Designing a helical minibinder for an LprI family protein

A binder for this site must cover a largely helical surface where greasy side chains lie among acids and bases. Burying hydrocarbon is favorable, but burying a charge is costly unless a polar partner replaces the lost water. The target is a lysozyme inhibitor LprI family protein from Massilia, possibly one domain of it.

Target sequence: MNRCTWIYGVAFAMLSTAAFAQSPRCTNDGTSFDSLRCEEDKLKEPEQSLNSAYTQLLANLEGSKAREGLIKAQREWIKFRDLDCDAKYELRPGASLQSWYKMNCRREHATQRAAQLRTWNSD

Starting binder, with two helices joined by a loop: MPLDPRTREELRAFLIYNYPDFVRRAGRRAMDANEDDDNWWGAYRAEEERAMAELKRRAREALR

Predicted starting complex, target first:
Amino acid sequence: MNRCTWIYGVAFAMLSTAAFAQSPRCTNDGTSFDSLRCEEDKLKEPEQSLNSAYTQLLANLEGSKAREGLIKAQREWIKFRDLDCDAKYELRPGASLQSWYKMNCRREHATQRAAQLRTWNSD
Amino acid sequence: MPLDPRTREELRAFLIYNYPDFVRRAGRRAMDANEDDDNWWGAYRAEEERAMAELKRRAREALR
């Protein structure tokens, strides 16, 4: 008389596992705080590419007078990027969207600067 | 009155990503403090990473 207990136990256990559907982590709709985390994550690769391009170029310029000039240029580029992104922040007044624009601006600058540095000493 | 976990995480993200310029100012201070050091780039990047980690820690503590 224990044939029916197996069916109920198995079905009940299988139903409880379906409740652990993952929460959205990286939505890019520009209106949720999950999308701000996603934009921060998107910045990592361009920032790493910028770091690699700058440090590699500095090493290639070892012993050159151009090395000091590049160091000064990169410091001014940081200041320029920050001012440019601050100004772009003002184009979209509104709490969550403004932060997204600022991070996106920084990502675009990092990508562009990395490309410039990779070709900096070529014609 | 405890907040549900989803609302708590959303408020933490708000504190982290809408706290104005905390990370950027920290990095700029490191850049300025190392003006005469060819290795300023490493100090600058390290300080931005430290400041972001600190901001995330403060946001977690504030809303635990």
């Amino acid at each position: 008389m224990n044939r029916c207990t197996w069916i109920y136990g198995v079905a009940f256990a299988m139903l409880s596992t379906a409740a652990f559907a993952q929460s959205p982590r990286c939505t890019n709709d520009g209106t949720s705080f999950d999308s701000l985390r996603c934009e921060e994550d998107k910045l990592k690769e361009p920032e790493q590419s910028l770091n690699s391009a700058y440090t590699q170029l500095l090493a290639n310029l070892e012993g050159s007078k151009a090395r000091e000039g590049l160091i000064k240029a990169q410091r001014e580029w940081i200041k320029f990027r920050d001012l440019d992104c601050d100004a772009k922040y003002e184009l979209r007044p509104g709490a969550s969207l403004q932060s997204w624009y600022k991070m996106n601006c920084r990502r675009e600058h990092a990508t562009q600067r990395a490309a410039q540095l990779r070709t900096w000493n070529s014609d | 009155m405890p907040l549900d976990p989803r609302t708590r995480e959303e408020l933490r993200a708000f504190l982290i990503y809408n706290y104005p310029d905390f990370v950027r100012r920290a990095g700029r201070r490191a850049m300025d403090a190392n003006e005469d050091d060819d290795n300023w780039w490493g100090a600058y990047r390290a300080e931005e990473e430290r400041a972001m980690a600190e901001l995330k820690r403060r946001a977690r503590e504030a809303l635990r």

The structures and all effects on binding are a model's educated guesses, not measurements. Each round makes substitutions in the best design so far.

In this binder, p.Pro20Leu/p.Arg24Gln boosts predicted binding. Leu20 reaches target Met103, whereas proline had no stable contact. Gln24 replaces arginine's salt bridge to target Asp86 with a hydrogen bond and removes a positive charge near target Lys102. Added greasy contact and reduced repulsion could both help. The pair is carried forward.

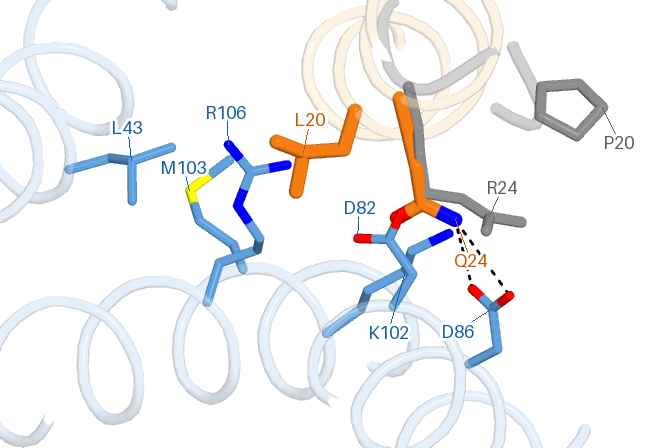
Substitutions p.Pro20Leu/p.Arg24Gln near target Asp86, Lys102 and Met103, with old side chains gray, new ones orange and target residues blue. Here and below, any dashes link polar atoms that lie close in one sampled model; the text follows the consensus of the predictions, so the two can differ.

Probably, p.Arg12Val/p.Trp41Phe leaves the binder holding the target less tightly in the model. Arg12 only grazed target Leu36, but Trp41 lay against target Leu50, Tyr54, Gln74 and Ile78 and hydrogen-bonded to Asn51. Phenylalanine, smaller and lacking a donor, touches just Asn51 and Tyr54, which may explain the decline.

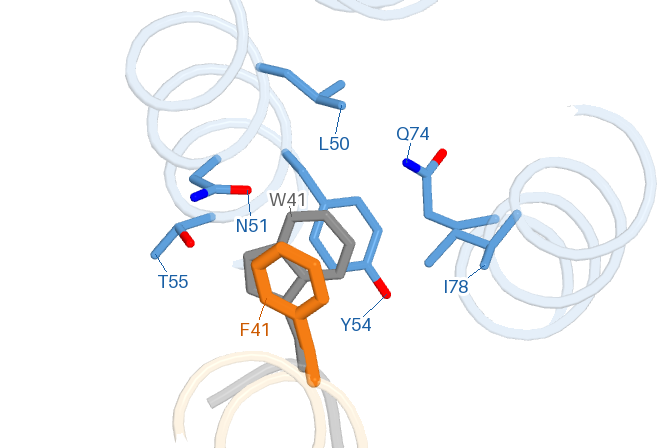
Substitution p.Trp41Phe beside target Leu50, Asn51, Tyr54 and Ile78.

The p.Arg12Phe/p.Ala13Tyr variant is predicted to bind about as well as the best design so far. Neither ring finds a lasting partner. Alanine's contact with target Phe33 goes, while binder Arg45 gains a hydrogen bond to the backbone of target Glu47. The pair is not kept.

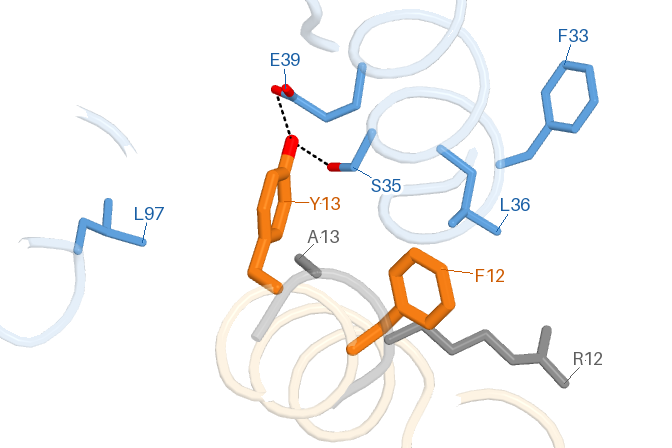
Substitutions p.Arg12Phe/p.Ala13Tyr near target Phe33 and Leu36.

Introducing p.Ile16Met/p.Glu35Ile sharply reduces computed binding. Met16 engages target Leu36 and Ser99, where isoleucine only brushed Leu36, and Ile35 adds packing against target Arg75. However, the binder shifts, and its Met31 loses a backbone hydrogen bond to Arg75. Local gains may come at the expense of overall fit.

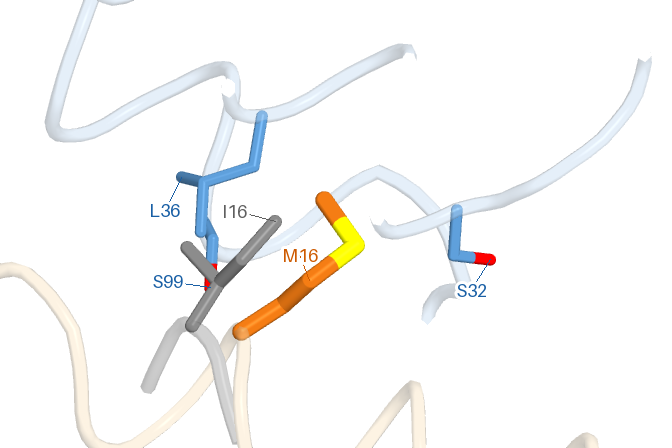
Substitution p.Ile16Met near target Ser32, Leu36 and Ser99, with the old binder laid onto the new pose.

With p.Ile16Val/p.Glu48Tyr, the binder is expected to hold the target much less tightly. Val16 loses a marginal contact with target Leu36. Tyr48 rests against target Arg106 but cannot reproduce glutamate's salt bridge to it. That pairing plausibly matters more than relieving repulsion from target Glu47.

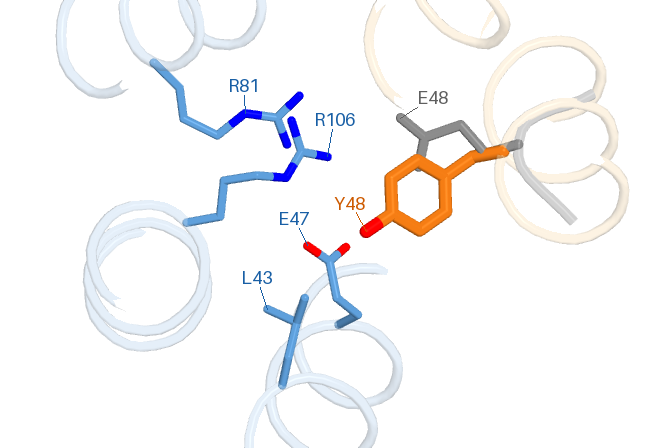
Substitution p.Glu48Tyr near target Glu47 and Arg106.

The p.Arg28Met/p.Asp38Asn variant is a weaker predicted binder than the best design so far. Met28 and Asn38 preserve packing on target Lys79 and Ile71, respectively, but both charges disappear, along with Arg28's salt bridge to target Asp82. Shape alone seems insufficient here.

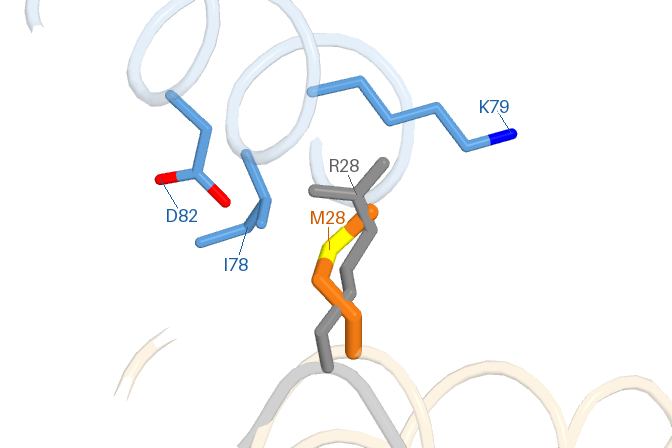
Substitution p.Arg28Met beside target Lys79 and Asp82.

In this binder, p.Ile16Asn/p.Glu48Tyr greatly reduces modelled binding. The pose changes, Asn16 skims target Ser99 instead of Leu36, and Tyr48 lies against target Glu47. Losing the salt bridge to target Arg106 is again a suspect, although both tyrosine variants also alter position 16.

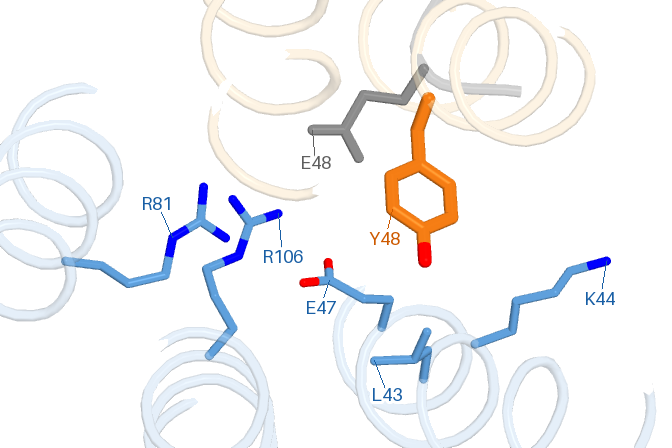
Substitution p.Glu48Tyr near target Lys44, Glu47 and Arg106.

The model suggests that p.Leu20Ile/p.Trp41Asn loosens binding. Ile20 contacts target Lys102 and Arg106 instead of Met103. Of tryptophan's broad footprint, little Asn41 retains only target Tyr54, and binder Met31 loses its backbone bond to target Arg75. Both substitutions give up hydrophobic contact, so either could be responsible.

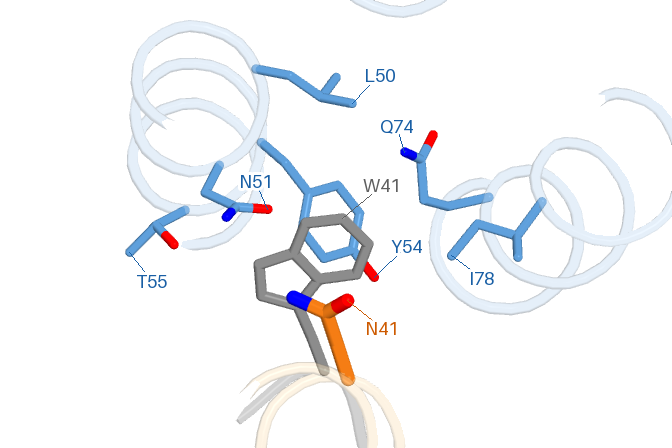
Substitution p.Trp41Asn near target Leu50, Asn51, Tyr54 and Ile78.

The p.Arg6Pro/p.Tyr17Glu/p.Arg28Lys/p.Glu35Asp variant is predicted to be weaker than the best design so far. In a shifted pose, Pro6 loses a faint contact with target Thr31, Glu17 still touches target Ser99, and Asp35 gains a salt bridge to target Arg75. Lys28, though positive, abandons target Lys79 and Asp82, perhaps because it lacks arginine's reach.

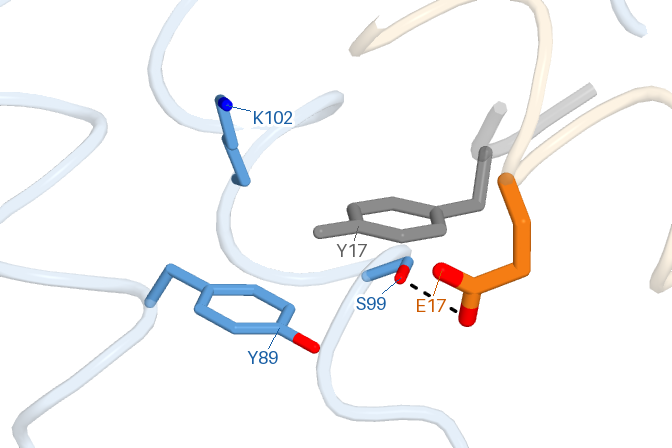
Substitution p.Tyr17Glu near target Tyr89, Ser99 and Lys102.

Making p.Glu9Tyr/p.Gln24Gly/p.Asp38Tyr/p.Arg45Gln severely reduces computed binding. Gly24 gives up target Asp82 and Asp86, Tyr38 leaves target Ile71, and Gln45 lacks arginine's hydrogen bond to target Asn51. As the binder moves, position 9 trades a glancing contact with target Phe33 for one with Ser96. Glycine may also destabilize the helix, but no single cause can be isolated.

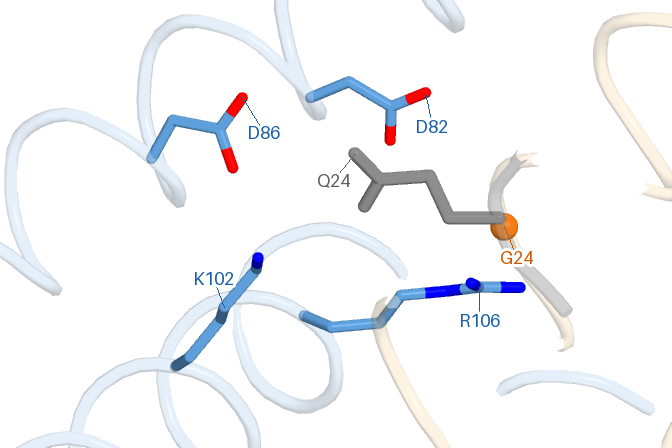
Substitution p.Gln24Gly near target Asp82, Asp86 and Arg106.

Probably, p.Trp41Tyr/p.Met52Lys leaves modelled binding about as tight as before. Tyr41 loses target Leu50 and Gln74 but, unlike phenylalanine or asparagine, keeps both Ile78 and the hydrogen bond to Asn51. The pose shifts, and Lys52 pairs with target Glu47, where methionine merely grazed Glu40. Gains may offset losses, and the pair is set aside.

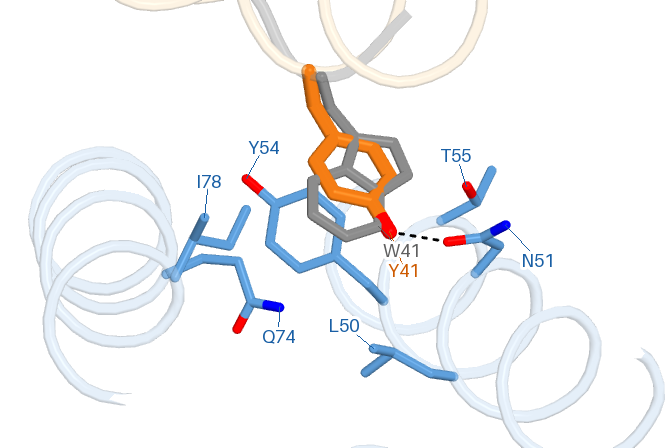
Substitution p.Trp41Tyr beside target Asn51, Tyr54 and Ile78.

The p.Ala13Tyr/p.Arg60Glu variant is a stronger predicted binder than the best design so far, and replaces it. Tyr13 settles on target Leu36 instead of alanine's partner, Phe33, and the shifted pose lets binder Glu9 form a salt bridge with target Arg37. Position 60 has no stable contact either way. Since Tyr13 found no partner alongside Phe12, its value appears to depend on context.

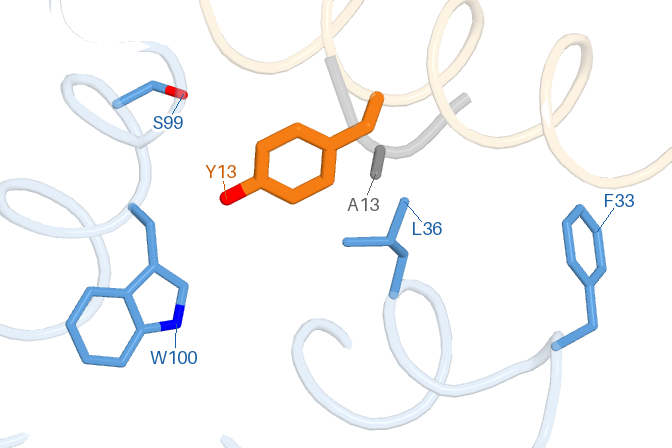
Substitution p.Ala13Tyr near target Phe33, Leu36 and Ser99.

In this binder, p.Phe14Tyr/p.Ala62Leu does not appreciably alter predicted binding. Neither position holds a contact before or after. Binder Asn18 gains a hydrogen bond to target Tyr89 without evident benefit, and the pair is dropped.

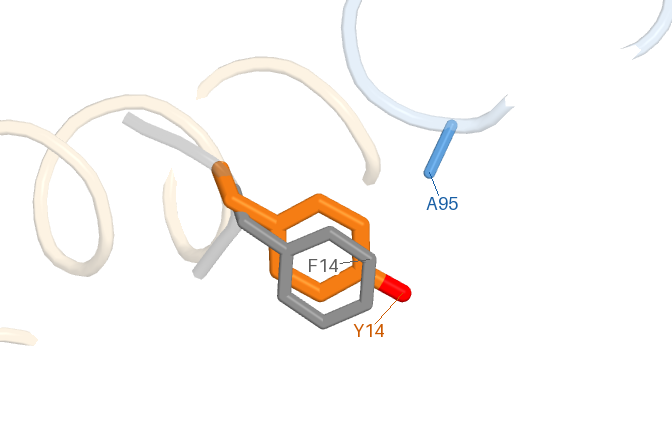
Substitution p.Phe14Tyr near target Ala95.

With p.Arg12Phe/p.Ala62Leu, the binder is expected to attach less tightly. Arg12 now packs against target Arg37 and forms a salt bridge with Glu40, and phenylalanine does neither. Binder Tyr17 also loses its hold on Glu40. Leu62 again touches nothing, which points toward position 12, whose arginine had little to lose in earlier rounds.

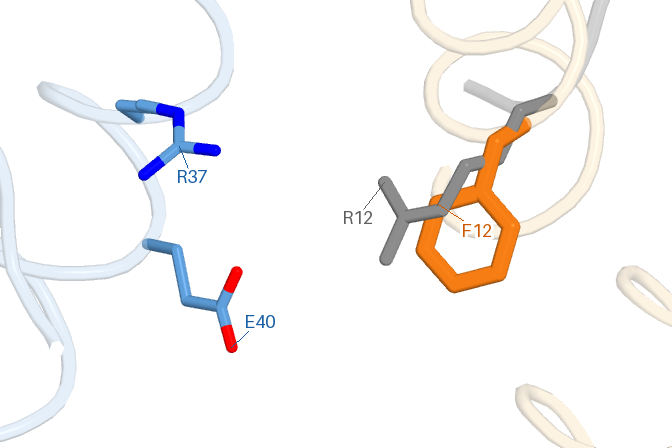
Substitution p.Arg12Phe near target Arg37 and Glu40.

The p.Ile16Val/p.Arg28Lys variant is computed to bind more weakly than the best design so far. Position 16 stays clear of the target, while Lys28 again fails to reach target Lys79 and Asp82. The binder shifts, breaking its Glu9 salt bridge to target Arg37. Positive charge alone apparently cannot replace Arg28.

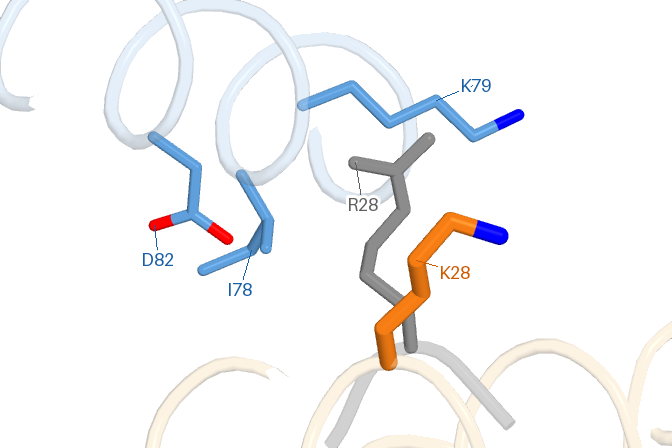
Substitution p.Arg28Lys near target Lys79 and Asp82.

In this binder, p.Ile16Val/p.Tyr19Asn/p.Arg29Glu/p.Asn39Gly boosts predicted binding. None of these positions has a stable contact before or after, so the effect is presumably indirect. The pose shifts, bringing binder Glu10 and Tyr13 onto target Phe33 and binder Tyr17 onto Leu36, although binder Arg12 loses its salt bridge to target Glu40. All are kept, suggesting that Val16 alone does not explain the earlier declines.

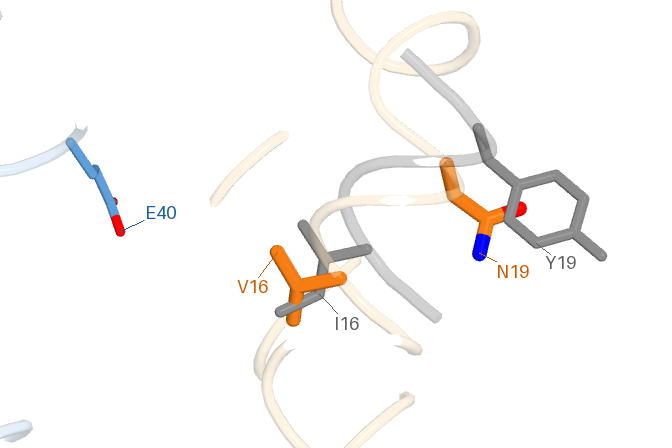
Substitutions p.Ile16Val/p.Tyr19Asn near target Glu40.

This design is the best overall, with a confidently modelled interface and far stronger predicted binding than the start. It combines p.Pro20Leu/p.Arg24Gln, p.Ala13Tyr/p.Arg60Glu and p.Ile16Val/p.Tyr19Asn/p.Arg29Glu/p.Asn39Gly.

Final sequence: MPLDPRTREELRYFLVYNNLDFVQRAGREAMDANEDDDGWWGAYRAEEERAMAELKRRAEEALR

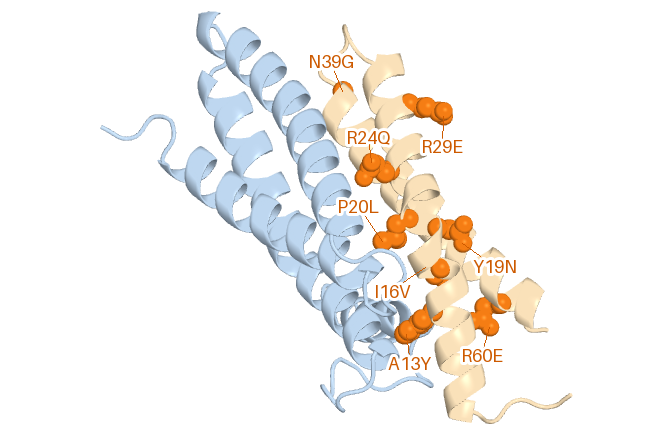
The whole final complex, with the target pale blue, the binder pale orange and side chains that differ from the start as orange spheres.

Along the binder's first helix, the predictions favor Tyr13, Tyr17 and Leu20 covering target Phe33, Leu36 and Met103, with Met31 against target Arg75, Ile78 and Lys79. On the second helix, they favor a large aromatic hydrogen-bond donor at position 41, tryptophan or perhaps tyrosine, for target Asn51, Tyr54 and Ile78. Binder Trp40 and Tyr44 extend this patch, though neither was varied.

Around these patches, the predictions favor matched polar partners: binder Glu9 for target Arg37, neutral Gln24 for Asp86 and Lys102, Arg28 for Asp82, and Glu48 for Arg106. They disfavor phenylalanine or asparagine at 41, lysine or methionine at 28, tyrosine at 48 and glycine at 24. Because substitutions always came in groups, these preferences remain inferences, and each is best judged by how the whole binder sits.